Target sequence, a peroxiredoxin from Nitrospirota: MAAEMLGIMITKYEHPKHIVGIVKAARAAGRPVTIFLTDEGVRFTKDPTFLELITLDGVEISSCDHSRERVGIEEKADGISYGTQYNNAGMLQDSARVLVF

Starting binder sequence, a nanobody (VHH): QVQLVESGGGSVQAGGSLRLSCAASGSTSGIRLTGWYRQAPGKQRELVAAIFASGLILYADFVKGRFTISRDNAKNTVYLQMNSLKPEDTAVYYCKAIVATDSSGTGFERYWGQGTQVTVSS

Co-folded model of the target and the binder:
């Protein structure tokens, strides 16, 4: 039985340990995870605690490129896909559950 | 396509050292992260250390300064220097690479080596 995908939309830069814990729990339960960073949430691309998630199997991370530029982050993070709000809509439509932070 | 070959495993006594190598070949310019993972019998595979293309390095908490990851870009090789080895470090050690699929930024592919055995005896 395949576990259902968990989508996570992150709009604020708060509580990296809690987010990591939720993702690790979902992966331990066999759920694929897709994460979309937007607004202030894109600051997680500079947070080493959050970046550990890139090392996990079954986790995909995308970030809004416009938000990155607006908050002043010059470099794109390795292992994170950058795109538009349309990527977020597609991610959410394919997820069985979506959490917003 | 990327191929990864691990080497440097073997048997040592507790307190000893080993240096693992992960040689990458093929389309290596797209590698965004190379990491070392380990799996002991009956346990899940776990991260040991990772190095990003940017130079960022992450270590698992259990490493506690005993291991050092490094990269030689000229040789497309990532190393894991393992010092002060303990019997609980006994595992198969795997190299993993995350590779960008193309310049369009549509995704990443993941490649694993076949693993190298590390055995630490008391």
């Amino acid at each position: 039985m395949a576990a259902e995908m968990l989508g996570i939309m992150i709009t604020k830069y708060e509580h990296p340990k809690h987010i990591v814990g939720i993702v690790k729990a979902a992966r331990a339960a066999g759920r694929p995870v897709t994460i979309f960073l937007t607004d202030e949430g894109v600051r997680f691309t500079k947070d080493p605690t959050f970046l550990e998630l890139i090392t996990l199997d079954g986790v995909e991370i995308s970030s809004c490129d416009h938000s990155r530029e607006r908050v002043g982050i010059e470099e794109k993070a390795d292992g994170i896909s950058y795109g538009t709000q349309y990527n977020n809509a597609g991610m959410l439509q394919d997820s069985a559950r979506v959490l917003v932070f | 396509q990327v191929q990864l070959v691990e080497s440097g495993g073997g048997s040592v006594q507790a307190g000893g050292s080993l240096r693992l190598s992960c040689a990458a070949s093929g389309s290596t310019s797209g590698i965004r992260l190379t990491g070392w993972y380990r799996q002991a019998p009956g346990k899940q595979r776990e991260l040991v250390a990772a190095i990003f293309a940017s130079g960022l390095i992450l270590y698992a908490d259990f490493v506690k300064g005993r291991f050092t990851i490094s990269r030689d870009n000229a040789k497309n090789t990532v190393y894991l220097q393992m010092n002060s080895l303990k019997p609980e470090d006994t595992a198969v050690y795997y190299c993993k690479a995350i590779v960008a699929t193309d310049s369009s930024g549509t995704g990443f592919e993941r490649y694993w080596g076949q693993g190298t055995q590390v055995t630490v005896s008391s």

The site on the target includes a helical stretch bearing Leu51, Glu52, Ile54 and Thr55, the nearby Asp57, and a loop from Lys76 to Ile80 that leads into a strand at Ser81 and Tyr82. Numbering runs sequentially along each chain, without an antibody scheme. Every structure and binding outcome here is computed rather than measured.

## Mutant 1

Q: Is the predicted effect of p.Phe108Ala on affinity positive, negative, or null?

A: Strongly negative. In the starting binder, Phe108 of CDR3 lies against target Gly79, Ile80 and Ser81. With alanine, no reliable bound structure emerges, probably because a methyl group cannot cover the surface that the ring does. Phenylalanine stays.

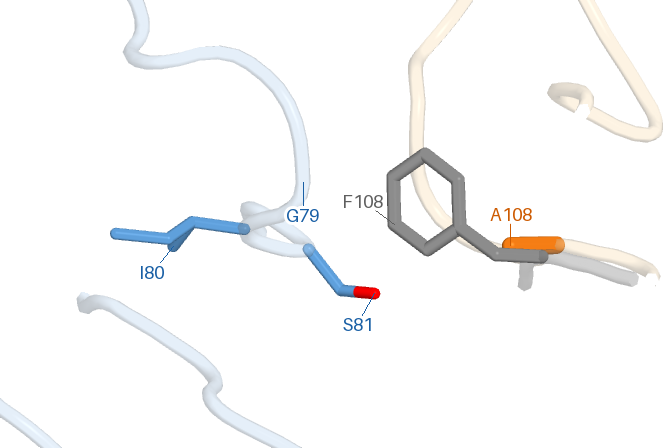
The p.Phe108Ala swap, with the old side chain in gray, the new in orange, and target Gly79, Ile80 and Ser81 in blue. Here and below, any dashes link polar atoms that lie close in one sampled model; the text counts only contacts that most of the models share.

## Mutant 2

Q: How does p.Leu58Lys/p.Lys96Asn/p.Phe108Leu alter the way the binder recognises the target?

A: Predicted recognition worsens, and the swaps are dropped. Beforehand, binder Leu58 in CDR2 touches target Glu52, and binder Lys96 in CDR3 forms a salt bridge with target Asp57. Losing that charge pair or the ring at 108 could be costly, but the mutant's placement is too uncertain to tell.

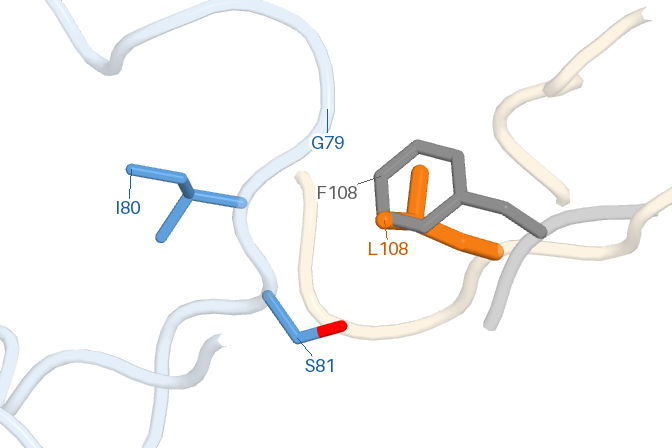
The p.Phe108Leu swap beside target Gly79, Ile80 and Ser81.

## Mutant 3

Q: Statement: p.Arg32Ala/p.Phe52Tyr/p.Ser54Tyr would impair recognition of the target. True?

A: True, predicted recognition is badly impaired, so the starting design stands. Its CDR1 Arg32 pairs with target Asp78, while in CDR2, Phe52 meets target Ile54 and the Ser54 backbone hydrogen-bonds to target Asp78. Alanine removes a charge and the tyrosines may crowd the site, though there is no dependable structure to check.

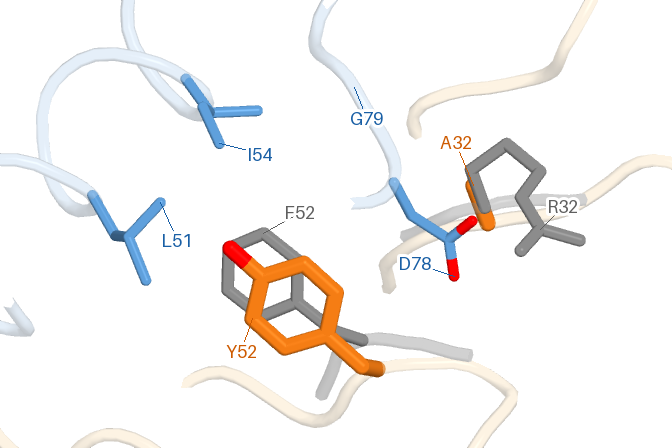
The p.Arg32Ala/p.Phe52Tyr swaps near target Leu51, Ile54, Asp78 and Gly79.

## Mutant 4

Q: Would one anticipate p.Phe52Trp/p.Leu56Gly/p.Lys96Phe to bind less well than the best design so far?

A: Yes, much weaker binding is predicted, and the mutant is discarded. Binder Phe52 and Leu56 ordinarily cover target Ile54 and Leu51. The mutant finds no convincing fit; an oversized ring, lost hydrophobic cover and removal of the salt bridge to target Asp57 are all possible causes.

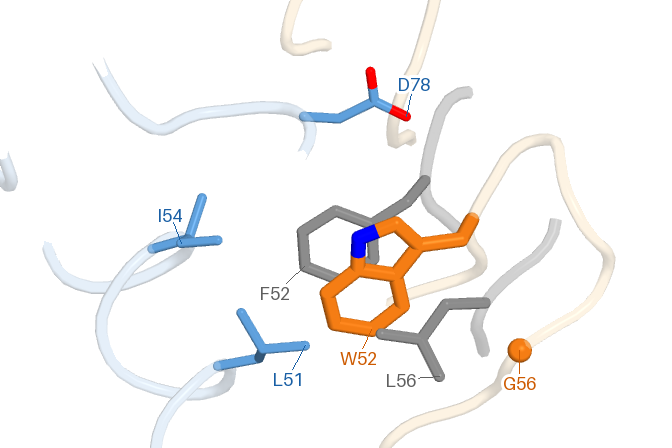
The p.Phe52Trp/p.Leu56Gly swaps near target Leu51, Ile54 and Asp78.

## Mutant 5

Q: If p.Gly105Tyr were made, would binding suffer?

A: No, predicted binding improves greatly, making this the best design so far. Gly105 in CDR3 only grazes target Ser81. Tyrosine rests against target Lys76, Ala77 and Tyr82, hydrogen-bonds to target Asp78, and pairs backbone to backbone with target Tyr82. This new foothold apparently outweighs the loss of binder Ala53's backbone hydrogen bond to target Asp78.

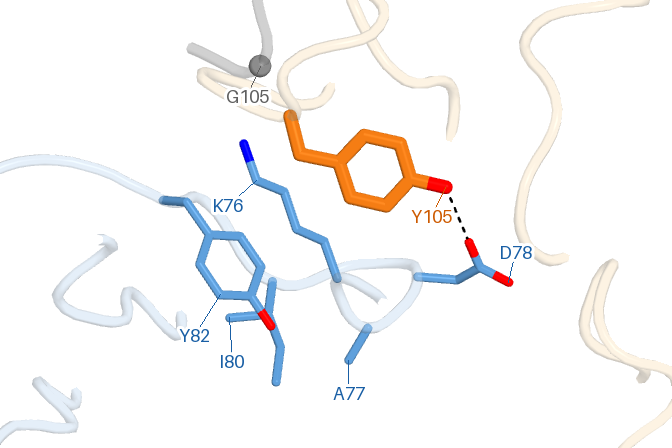
The p.Gly105Tyr swap near target Lys76, Ala77, Asp78 and Tyr82, with the old binder laid onto the new pose.

## Mutant 6

Q: How should p.Phe108His rank against the best design so far?

A: Above it in predicted binding, so histidine is carried forward. Binder Phe108 now covers just target Gly79 and Ile80; histidine keeps both and adds packing and a hydrogen bond with target Ser81. A flat ring with polar nitrogens seems to suit this partly polar patch. Binder Ala53 also regains its bond to target Asp78, and binder Ser54 adds one to the same residue.

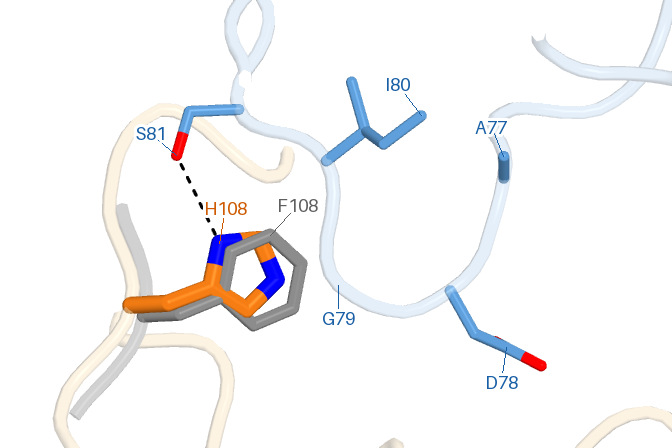
The p.Phe108His swap against target Gly79, Ile80 and Ser81.

## Mutant 7

Q: Is the predicted effect of p.Leu58Met/p.Ser104Asn/p.Tyr105Asp on affinity positive, negative, or null?

A: Positive, and all three swaps are kept. Binder Met58 reaches target Leu51 as well as Glu52. Binder positions 104 and 105 retain their backbone bonds to target Lys76 and Tyr82, respectively, although the tyrosine's packing disappears, as does binder Arg32's salt bridge. Methionine's reach may help, or aspartate's charge near target Lys76, but the contributions cannot be separated.

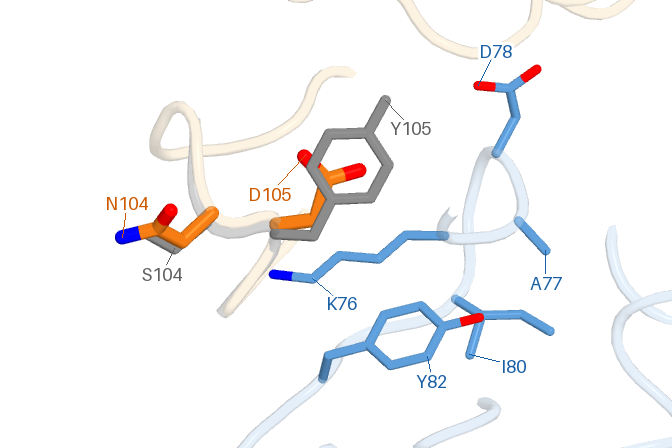
The p.Ser104Asn/p.Tyr105Asp swaps near target Lys76, Ala77 and Tyr82.

## Mutant 8

Q: How does p.Phe52Ile/p.Leu56Ala/p.Arg110Tyr alter recognition?

A: Predicted recognition worsens sharply, and none is kept. Binder Phe52 by now contacts target Ile54, Thr55 and Asp78, and binder Leu56 covers target Leu51, whereas Arg110 in CDR3 merely brushes target Val59. Shrinking the two hydrophobic side chains is a plausible cause, but no trustworthy complex is available to confirm it.

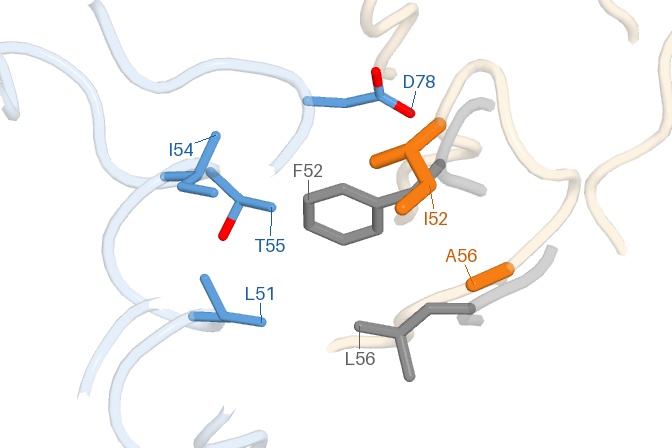
The p.Phe52Ile/p.Leu56Ala swaps near target Leu51, Ile54, Thr55 and Asp78.

## Mutant 9

Q: Statement: p.Ile98Met would impair recognition. True?

A: Not true; predicted recognition stays about steady. Ile98 in CDR3 scarcely reaches target Ile54 and Gly79, while methionine settles against both. The cost of ordering a more flexible chain may cancel the added contact. Isoleucine stays.

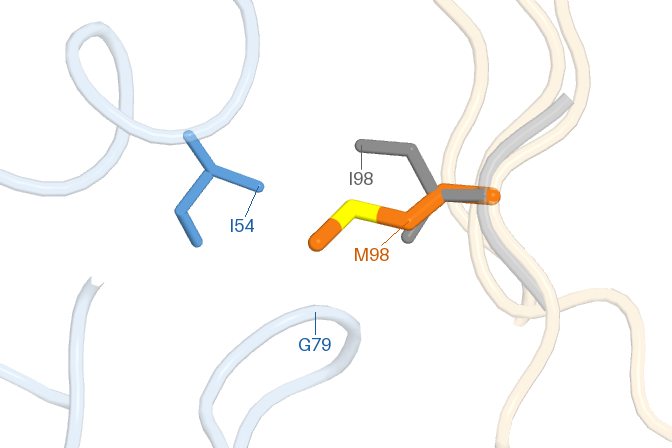
The p.Ile98Met swap beside target Ile54 and Gly79.

## Mutant 10

Q: Would one anticipate p.Ser54Leu/p.Leu56Met/p.Arg110Leu to bind less well than the best design so far?

A: Yes, weaker binding is predicted, and the swaps are set aside. Binder Leu54 touches target Glu75 and Asp78 and keeps its backbone bond, but lacks the hydroxyl for serine's other bond to that aspartate. Binder Met56 still covers target Leu51, and position 110 loses its faint contact. The missing hydroxyl is a reasonable suspect, though it is not tested alone.

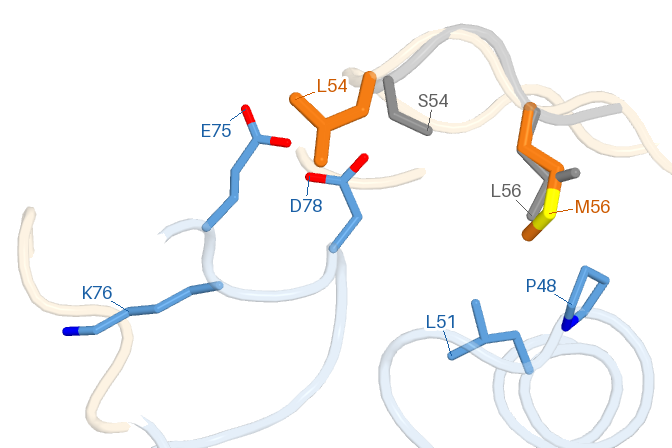
The p.Ser54Leu/p.Leu56Met swaps near target Leu51, Glu75 and Asp78.

## Mutant 11

Q: If p.Asn104Tyr were made, would binding suffer?

A: No, it is predicted to hold about steady. Binder position 104 bonds to target Lys76 through its backbone, which tyrosine also supplies. Binder Phe52 loses contact with target Thr55 at no evident cost. Asparagine remains.

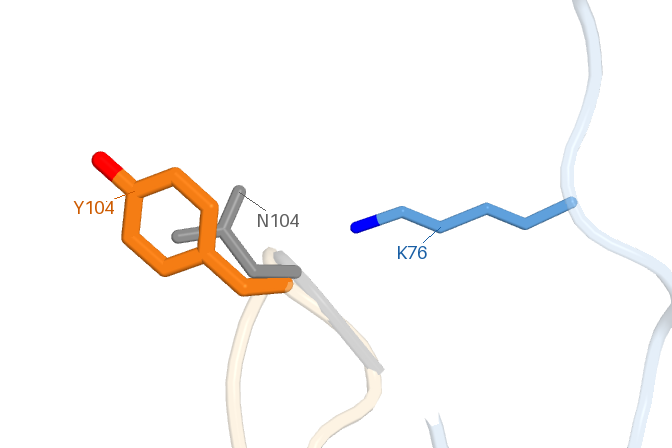
The p.Asn104Tyr swap beside target Lys76.

## Mutant 12

Q: How should p.Leu56Met/p.Asn104His/p.Gly107Arg rank against the best design so far?

A: About level in predicted binding, so nothing is adopted. Binder Met56 takes over leucine's hydrophobic contact with target Leu51, and binder His104 preserves the backbone bond to target Lys76. At CDR3 position 107, arginine only skims target Ser81, as glycine does.

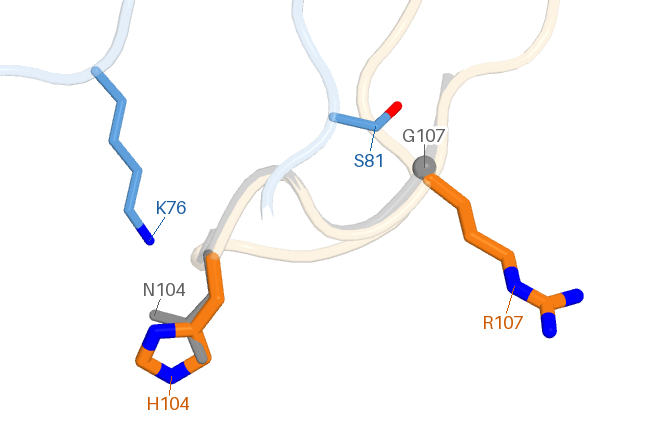
The p.Asn104His/p.Gly107Arg swaps near target Lys76 and Ser81.

## Mutant 13

Q: Is the predicted effect of p.Arg32His on affinity positive, negative, or null?

A: Essentially null, and arginine stays. Both residues lean on target Asp78, and there is no longer a salt bridge to lose. Histidine adds a hydrogen bond to the backbone of target Gly79, and binder Asp105 gains contact with target Lys76, but binder His108 loses its packing against target Ser81. These shifts may offset one another.

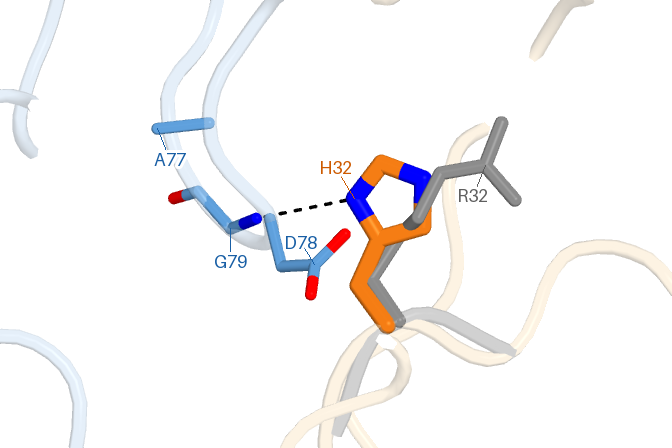
The p.Arg32His swap near target Ala77, Asp78 and Gly79.

## Mutant 14

Q: How does p.Asp105Gly alter recognition?

A: Predicted recognition worsens, so aspartate is retained. The contacts do not explain this: the backbone bond to target Tyr82 survives, and binder Arg32 even recovers its salt bridge with target Asp78. Glycine may leave CDR3 too flexible, which would fit both tyrosine and aspartate outperforming it.

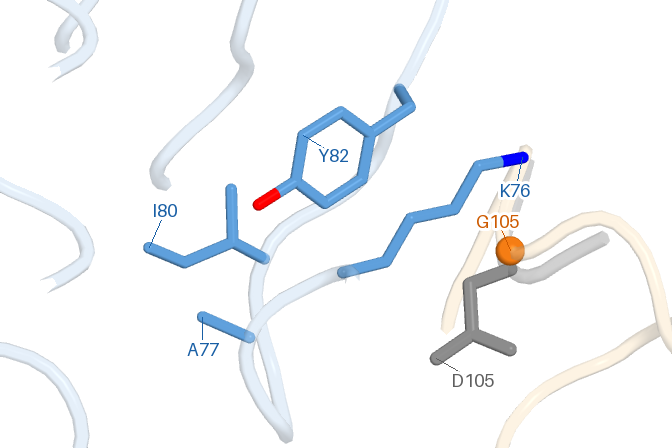
The p.Asp105Gly swap near target Lys76, Ala77, Ile80 and Tyr82.

## Mutant 15

Q: Statement: p.Gly107Ser would impair recognition. True?

A: Not true; predicted recognition hardly moves, and glycine stays. Serine, like glycine and arginine, makes only glancing contact with target Ser81, suggesting that a side chain here has little to engage.

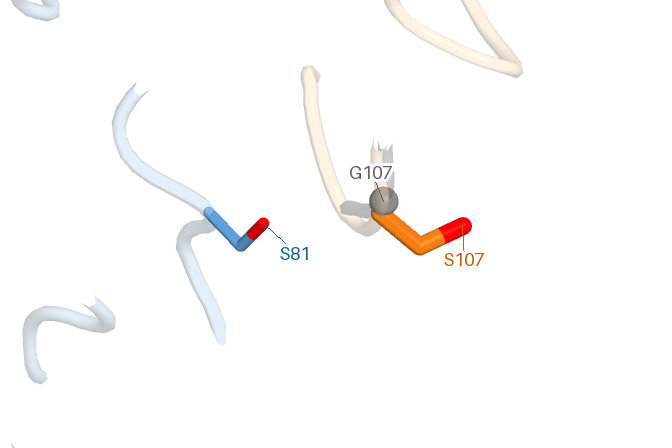
The p.Gly107Ser swap beside target Ser81.

## Mutant 16

Q: Would one anticipate p.Thr106Trp to bind less well than the best design so far?

A: Yes, weaker binding is predicted, so threonine remains. Thr106 in CDR3 lightly touches target Ser81 and Tyr82, whereas tryptophan spreads over target Tyr82, Gly83 and Asn87. Meanwhile, binder Phe52 and His108 lose their packing against target Thr55 and Ser81, respectively. The bulky ring may nudge the binder away from more useful contacts.

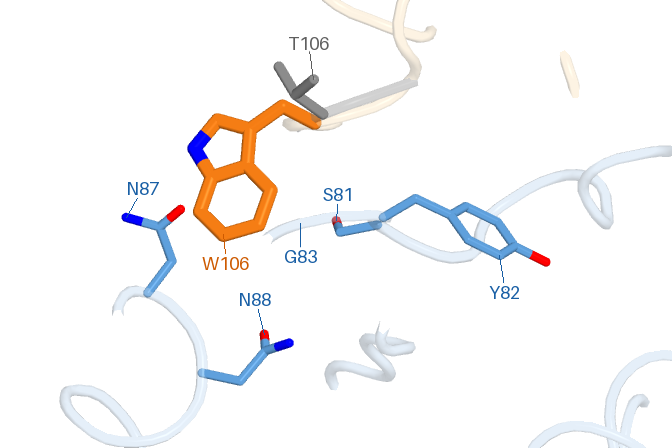
The p.Thr106Trp swap near target Ser81, Tyr82, Gly83 and Asn87.

## Mutant 17

Q: If p.Asn104Asp were made, would binding suffer?

A: No, predicted binding is about the same, and asparagine is kept. The backbone bond to target Lys76 persists. A negative charge near that lysine brings no evident gain, again suggesting that this position works through its main chain.

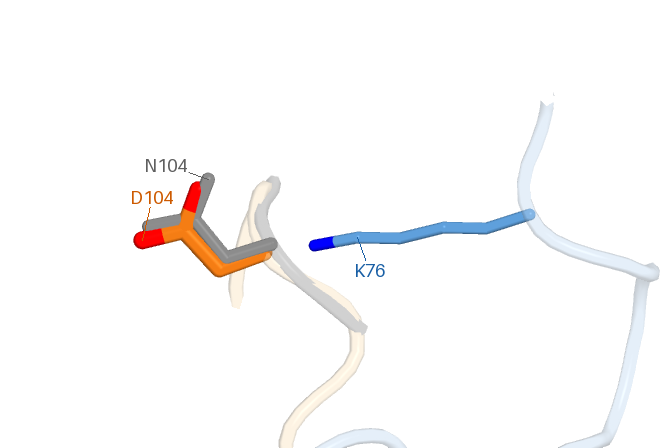
The p.Asn104Asp swap beside target Lys76.

## What the target wants

The best design overall is mutant 7, which differs from the start by p.Leu58Met/p.Ser104Asn/p.Gly105Asp/p.Phe108His. It is predicted to bind far better than the start, with a confidently modelled interface.

Final binder sequence: QVQLVESGGGSVQAGGSLRLSCAASGSTSGIRLTGWYRQAPGKQRELVAAIFASGLIMYADFVKGRFTISRDNAKNTVYLQMNSLKPEDTAVYYCKAIVATDSNDTGHERYWGQGTQVTVSS

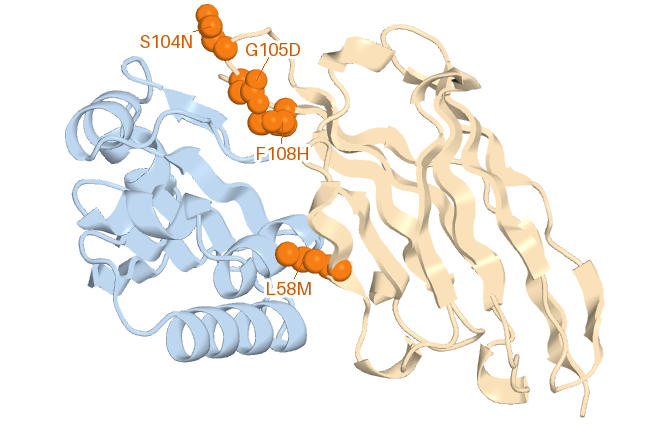
The whole final complex, with the target in pale blue, the binder in pale orange, and side chains that differ from the start as orange spheres.

Along the target's loop and strand, the predictions favor a ring at binder position 108, preferably histidine, which can hydrogen-bond to target Ser81. At binder position 105, they favor aspartate or tyrosine over glycine, with the backbone paired to target Tyr82. Single swaps support both preferences.

Elsewhere the evidence comes from combined swaps and is less certain. It favors hydrophobic cover of the target helix by binder Phe52, leucine or methionine at 56, and Met58, along with binder Ser54 and Lys96 as polar partners for target Asp78 and Asp57. The binder's framework residues Tyr37 and Leu47 both contact target Thr55 but remain untested.

Binder positions 32, 98, 104 and 107 tolerate the single swaps tried. The predictions argue against alanine at 108, glycine at 105, tryptophan at 106 and, more tentatively, shrinking the hydrophobic side chains of CDR2. They do not reward extra contact for its own sake.